Q: What is the target, and how does the starting design sit on it?

A: The design is a nanobody whose loops rest against the helices and C-terminal tail of a class V aminotransferase from Litoreibacter, possibly just one domain of it. Every structure and binding effect here is computed rather than measured.

Q: These are the sequences, each numbered sequentially rather than by an antibody scheme.

Target: MITPTKMTADISICAQPSARDVGLIHTLGFKSILCNRPDGEAIDQSLYEEMRQAAAYSGLKAAYLPIGQDGPTEADVEKLAELVRTLPRPILAYCETGDRCERLINAMMASEV

Starting nanobody: QVQLVESGGGLVQAGGSLRLSCAASRYISRYSAMAWFRRAPGKEREFVAAIEQSGGSTYYADSVKGRFTISRDHAKNTVSLQMNSLRPEDTAVYYCAIWFLFVPPPSAESAEYWGQGTRVTVSA

Predicted structure:
Amino acid sequence: MITPTKMTADISICAQPSARDVGLIHTLGFKSILCNRPDGEAIDQSLYEEMRQAAAYSGLKAAYLPIGQDGPTEADVEKLAELVRTLPRPILAYCETGDRCERLINAMMASEV
Amino acid sequence: QVQLVESGGGLVQAGGSLRLSCAASRYISRYSAMAWFRRAPGKEREFVAAIEQSGGSTYYADSVKGRFTISRDHAKNTVSLQMNSLRPEDTAVYYCAIWFLFVPPPSAESAEYWGQGTRVTVSA
Repeated sequence: MITPTKMTADISICAQPSARDVGLIHTLGFKSILCNRPDGEAIDQSLYEEMRQAAAYSGLKAAYLPIGQDGPTEADVEKLAELVRTLPRPILAYCETGDRCERLINAMMASEV
Repeated sequence: QVQLVESGGGLVQAGGSLRLSCAASRYISRYSAMAWFRRAPGKEREFVAAIEQSGGSTYYADSVKGRFTISRDHAKNTVSLQMNSLRPEDTAVYYCAIWFLFVPPPSAESAEYWGQGTRVTVSA
């Protein structure tokens, strides 16, 4: 089950979906997925390439911006901002639980000139 | 939650000028933009002008280019719209809006928050 939480008009977050969930993500109206979960955190984790292939099959764009447990960094925030300008919207970001996605997006939203 | 408060509307004769202001209730991130839309009676909301928070890039509807200027007051979280050479066709309620993650061209559907509007009436 996918339970997106809306962060902005353009970005929602969730806990990691399976590759089988990608059709539902498309049906929910998302145009892109953004993987914030580094490959290899859990043995049974769907890897980014697996998610990317499922996204391509369903007509979604996919991007990989892994955020470690100690992140996000300022560089991560800048990369997110670049991706958000180019990825088709709305975007669904995920990590293990969504918490790192939330921290990343909140850091972007708090950035000053 | 951001509140947007417009001011500066009023009645002006054709050829005159007005300056609108919109104040945001709190800080807006560097990735955001603020914009003006307007709605004439019986018409849909239309884009007027936008300015990005960082870098100051500006965007204008063709109908207002050369007559209207959008600017930011960096110290106050405020954008202004200087409207010169006003025409009766500019009569509308002018709304301020904010995008947290702006990509031009602005779409009304992707705005995060809207102000209540300020009325501008341009008499012949």

Where do they meet?

A: In the binder's CDR1, Y27, S29, R30 and Y31 lie along the target's C-terminal stretch, M108 to V113. In CDR2, E52 forms a salt bridge with target R85. In CDR3, L101 rests on a largely hydrophobic patch of target T8, I11, V84, M108 and M109.

Q: What does the binder replacement Y27->H do?

A: Predicted binding is greatly reduced. The tyrosine hydrogen-bonds to the backbone of target S111 and V113, whereas the mutant cannot be placed reliably, so its contacts offer no explanation.

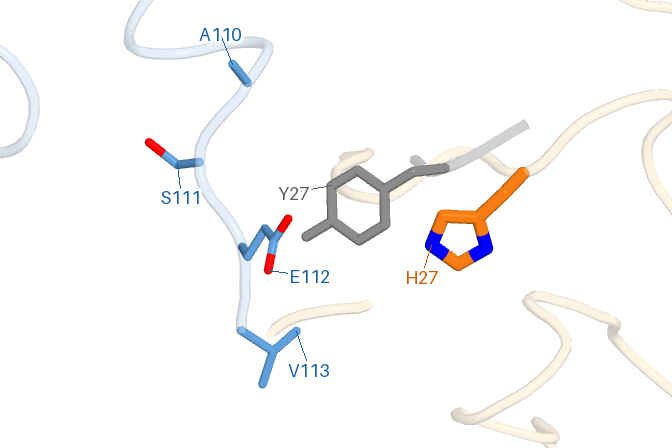
Y27->H overlaid on the earlier pose near target A110 to V113, with the old side chain gray, the new one orange and target residues blue. In every panel, a dashed line is a polar contact in that particular model; the discussion ignores those that don't recur across predictions.

Q: And Y27->H together with S54->G?

A: This mutant scores above the start and becomes the current lead. H27 hydrogen-bonds to the backbone of target A110 and S111, and framework H74 gains contact with target V113. Position 54 in CDR2 has no steady contact before or after, yet it alone separates this mutant from the previous one. Glycine's flexibility may help indirectly.

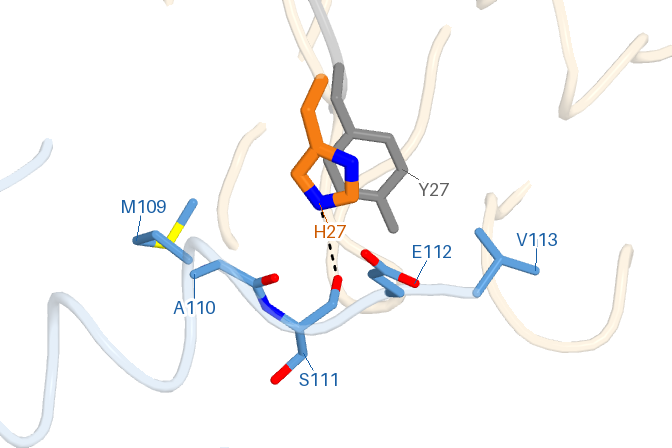
Y27->H beside target M109 to V113.

Q: What about V103->N and E112->D in CDR3?

A: Computed binding goes down sharply, and no dependable pose emerges. V103 lies against target R85 and R89, while binder E112 touches target T8 and hydrogen-bonds to the A9 backbone. Either the added polarity or the shorter acid could be responsible.

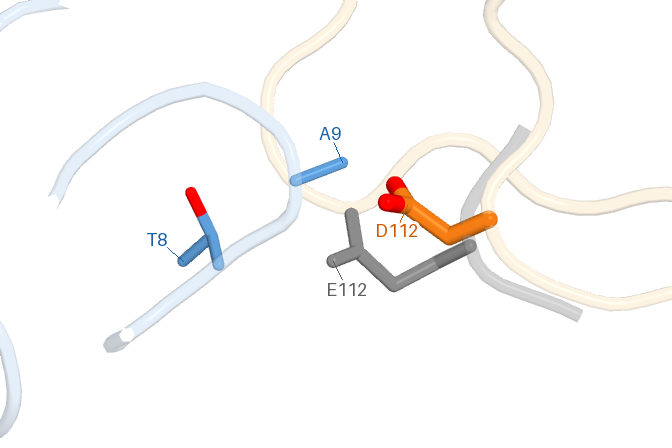
Binder E112->D beside target T8 and A9.

Q: How does E52->R fare with V103->N?

A: It scores far below the current lead. E52 only grazes target R85 in the lead, but arginine would bring like charges together, and asparagine may suit valine's contacts poorly. Both are inferences, since the mutant's placement is uncertain.

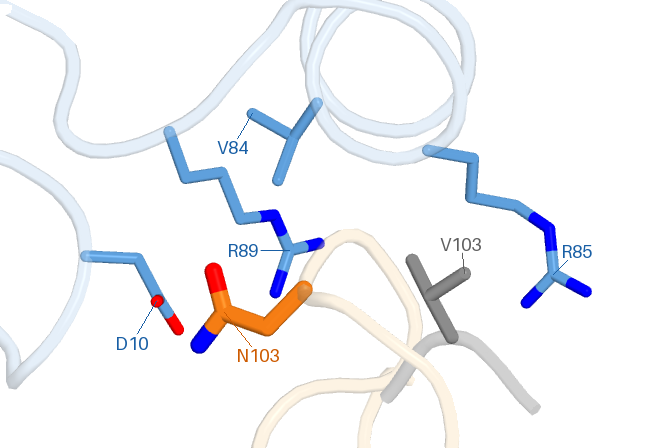
V103->N overlaid on the earlier pose near target V84, R85 and R89.

Q: What follows from Q53->W with L101->P?

A: Predicted binding is essentially unchanged, so neither is kept. In CDR2, either residue at 53 just brushes target V113. Proline retains leucine's contacts with target V84 and M108, but loses T8, I11 and a backbone hydrogen bond to R89. New contacts may compensate: binder S29 bonds to the target M108 backbone, and binder V103 reaches target V84.

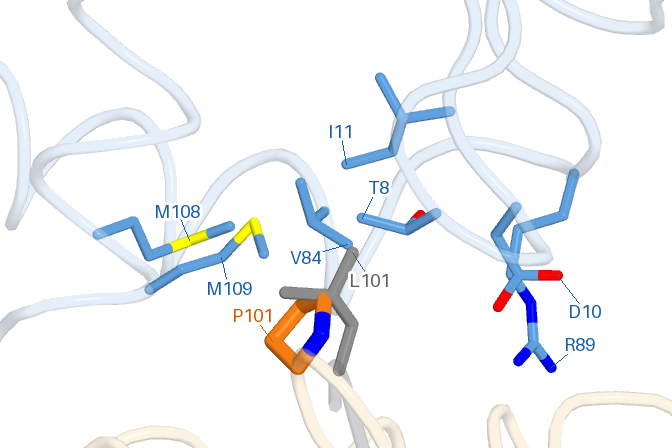
L101->P among target T8, I11, V84, R89 and M108.

Q: Suppose V103->N comes with P105->D?

A: That is predicted to impair binding severely, leaving no trustworthy pose. P105 makes no steady target contact, though it may shape CDR3. Every mutant with N103 fares badly, suggesting that the aliphatic stems of target R85 and R89 prefer a nonpolar neighbour, but that replacement never appears alone.

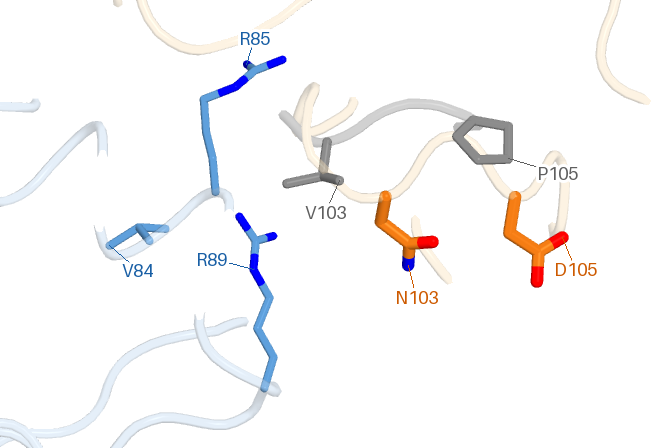
V103->N and P105->D overlaid on the earlier pose near target V84, R85 and R89.

Q: And E52->R with E112->D?

A: The pair is far inferior by the score. Its new contacts cannot be assigned. Repulsion from target R85 is again plausible, as is a poorer reach toward target T8 and A9.

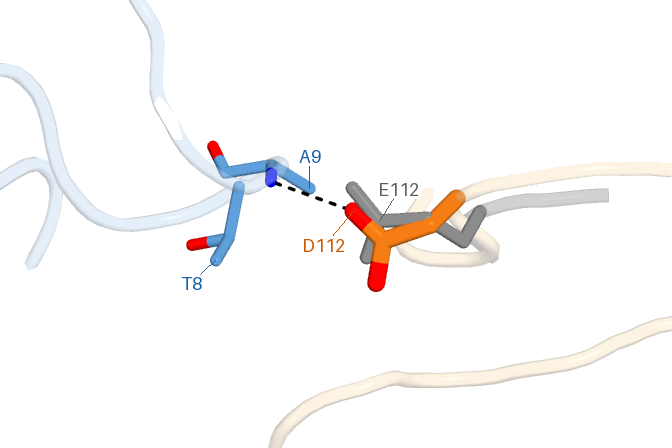
Binder E112->D next to target T8 and A9.

Q: What happens with H27->Y and L101->P?

A: Computed binding goes far down, with no settled pose. The replacements affect both H27's bonds to target A110 and S111 and leucine's hydrophobic contacts. Proline is tolerated alongside H27 and W53, so the cost may lie in the tyrosine or in this combination.

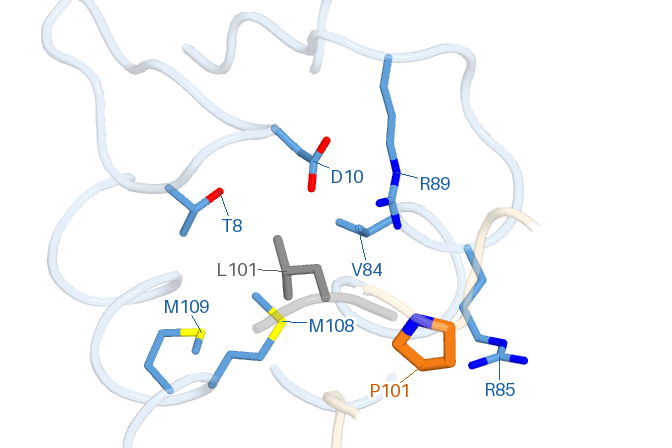
L101->P overlaid on the earlier pose near target T8, V84, R89 and M108.

Q: What does Q53->W do alone?

A: Predicted binding is improved, and W53 joins H27 and G54 in the current lead. Tryptophan, like glutamine, only skims target V113, and binder Y31 loses contact with target V77, so the contacts do not explain the gain. By comparison, L101->P seems to cancel this benefit in their earlier pairing.

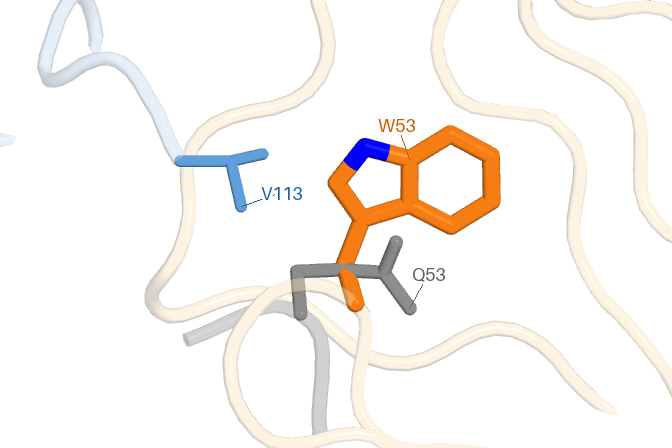
Q53->W beside target V113.

Q: How about I28->H with P104->T?

A: This mutant scores far below the current lead and has no reliable placement. I28 in CDR1 lightly touches target S111, as P104 in CDR3 does target R85. Such marginal contacts explain little, though either residue may support its loop's shape.

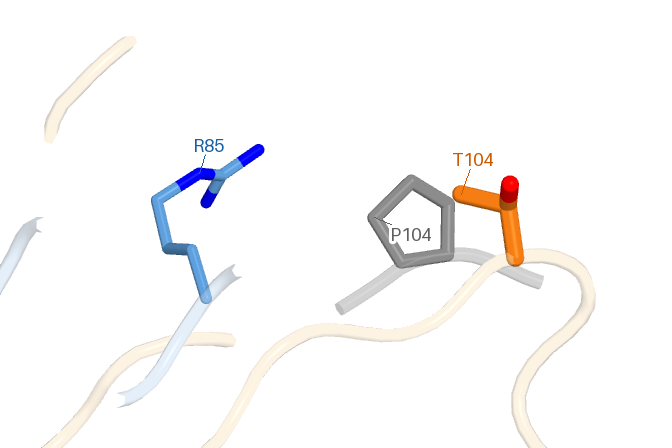
P104->T overlaid on the earlier pose near target R85.

Q: What comes of R30->Q with L101->K?

A: Predicted binding is heavily reduced, and the pose is unresolved. R30 lies along target S111 to V113, with a backbone hydrogen bond that glutamine could in principle keep. Lysine would put a charge on leucine's hydrophobic patch, a plausible cost, although losing the arginine side chain may also matter.

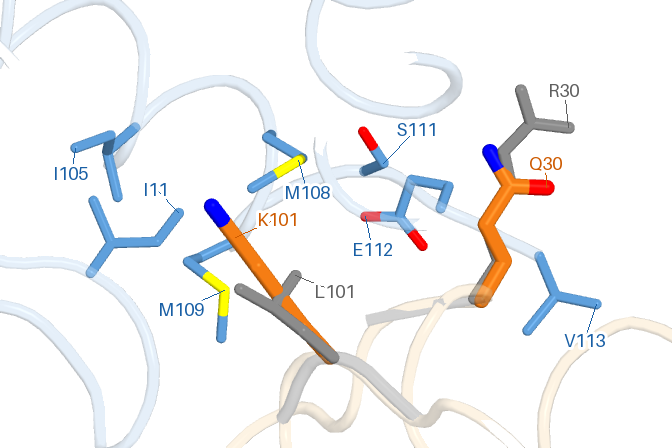
L101->K and R30->Q overlaid on the earlier pose near target I11, M108, M109 and S111 to V113.

Q: And F100->Y with L101->N?

A: Together they are predicted to impair binding greatly. F100 in CDR3 leans on target T8 and M109, beside binder L101. Both replacements add polar groups that may be costly to bury, but there is no credible pose to confirm this.

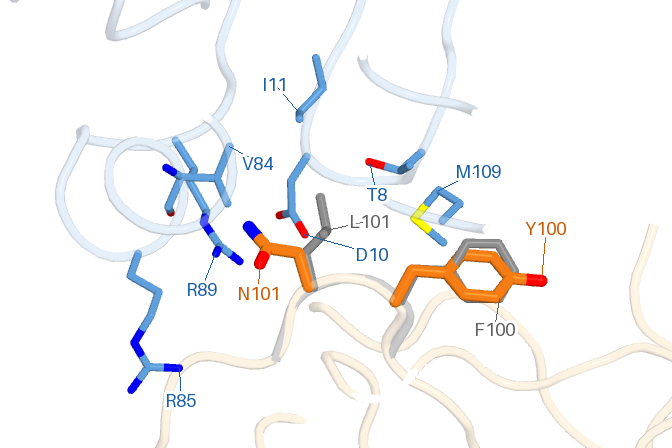
L101->N and F100->Y overlaid on the earlier pose near target T8, I11, V84 and M109.

Q: What about larger side chains, L101->Y and V103->W?

A: Computed binding goes down steeply, and the arrangement becomes uncertain. In the current lead, L101 already covers its patch, while V103 makes only glancing contact with target R85 and R89. The aromatic rings may be too bulky at one or both sites.

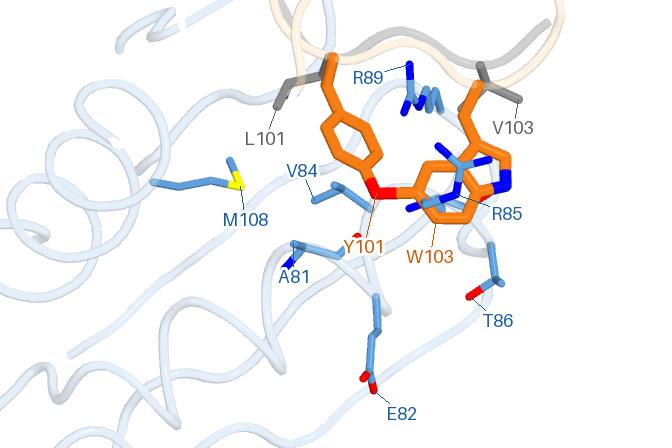
L101->Y and V103->W overlaid on the earlier pose near target V84, R85, R89 and M108.

Q: How does G54->S fare with E112->D?

A: The mutant scores about level with the current lead, which stays. Either residue at 54 just brushes target V113. Binder D112 keeps the contact with target T8 and the bond to A9, and avoids glutamate's closeness to the like-charged target D10. Binder L101 trades target T8, I11 and R89 for A81, while binder S29 and Y31 gain target M108 and V77, respectively. So aspartate can be tolerated, and H27 does not always need G54.

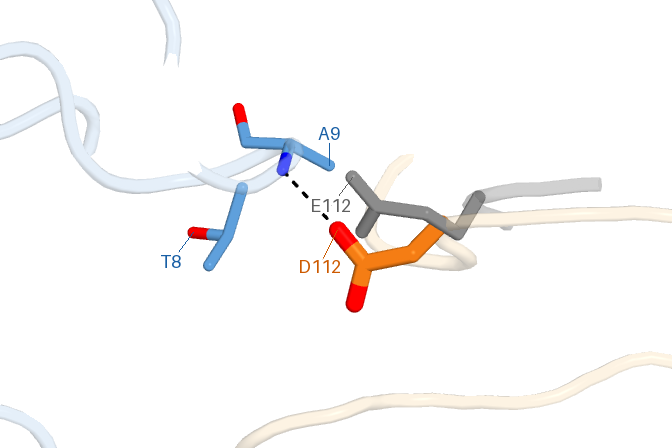
Binder E112->D with target T8 and A9.

Q: And L101->D with F102->Y?

A: Predicted binding is greatly reduced, and the mutant cannot be positioned with confidence. Aspartate would bring a charge to leucine's place against target I11, V84, M108 and M109, which seems the likelier cost. Binder F102 bonds to target R85 through its backbone, as tyrosine also could, but the two effects cannot be separated.

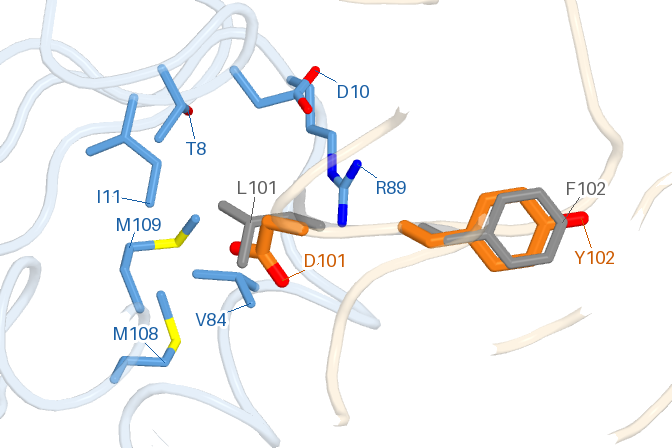
L101->D and F102->Y overlaid on the earlier pose near target D10, I11, V84, M108 and M109.

Q: What does L101->P do with A108->P?

A: This mutant is superior by the score and becomes the current lead. P101 keeps contact with target T8, I11, V84 and M108, giving up M109 and the bond to R89. Binder S29 bonds to the target M108 backbone, Y31 regains target V77, E52 bridges to target R85, and binder E112 is no longer close to target D10.

Binder position 108 has no steady contact before or after. Yet A108->P is all that distinguishes this design from the earlier Q53->W, L101->P mutant, so it appears to help, perhaps by stiffening CDR3.

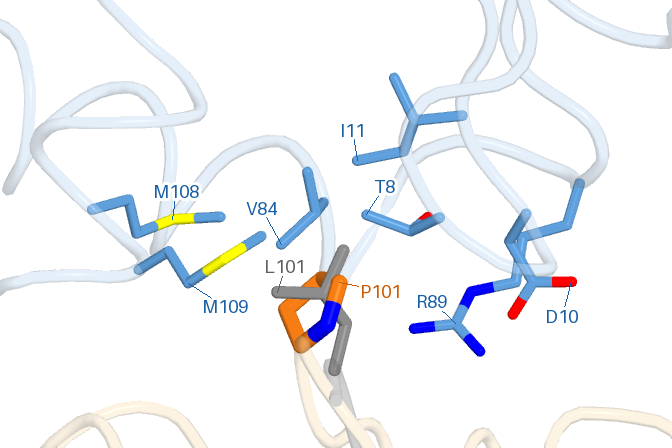
L101->P among target T8, I11, V84, R89, M108 and M109.

Q: Which design is best overall?

A: That last mutant, which scores far above the start and has a confidently predicted interface. It carries Y27->H, Q53->W, S54->G, L101->P and A108->P.

Final nanobody: QVQLVESGGGLVQAGGSLRLSCAASRHISRYSAMAWFRRAPGKEREFVAAIEWGGGSTYYADSVKGRFTISRDHAKNTVSLQMNSLRPEDTAVYYCAIWFPFVPPPSPESAEYWGQGTRVTVSA

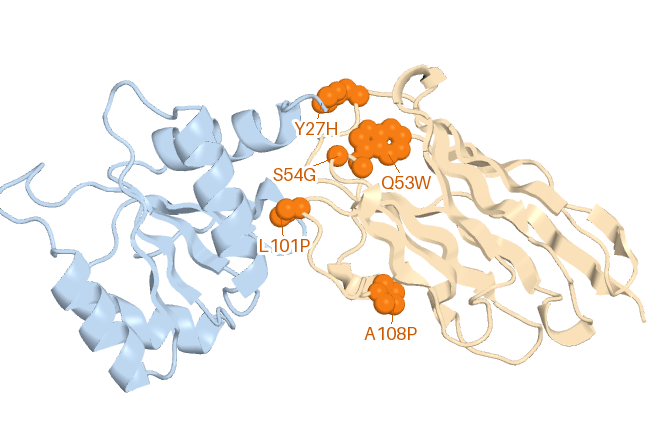
The whole final complex, with the target pale blue, the binder pale orange and the side chains that differ from the start as orange spheres.

Q: What does this target want from a binder?

A: The predictions favor a nonpolar CDR3 core: F100 on target T8, M108 and M109, proline or leucine at 101 against target V84 and M108, and valine at 103 beside target R85 and R89. Binder H27, S29 and R30 hydrogen-bond to the target's C-terminal backbone, with aromatic Y31 against its helices. Acids suit binder positions 52, facing target R85, and 112, facing target T8 and A9. Binder W53, G54 and P108 seem to help with little direct contact.

Judging from paired replacements, the predictions disfavor charged, polar or bulky aromatic side chains at binder position 101, asparagine or tryptophan at 103, and arginine at 52.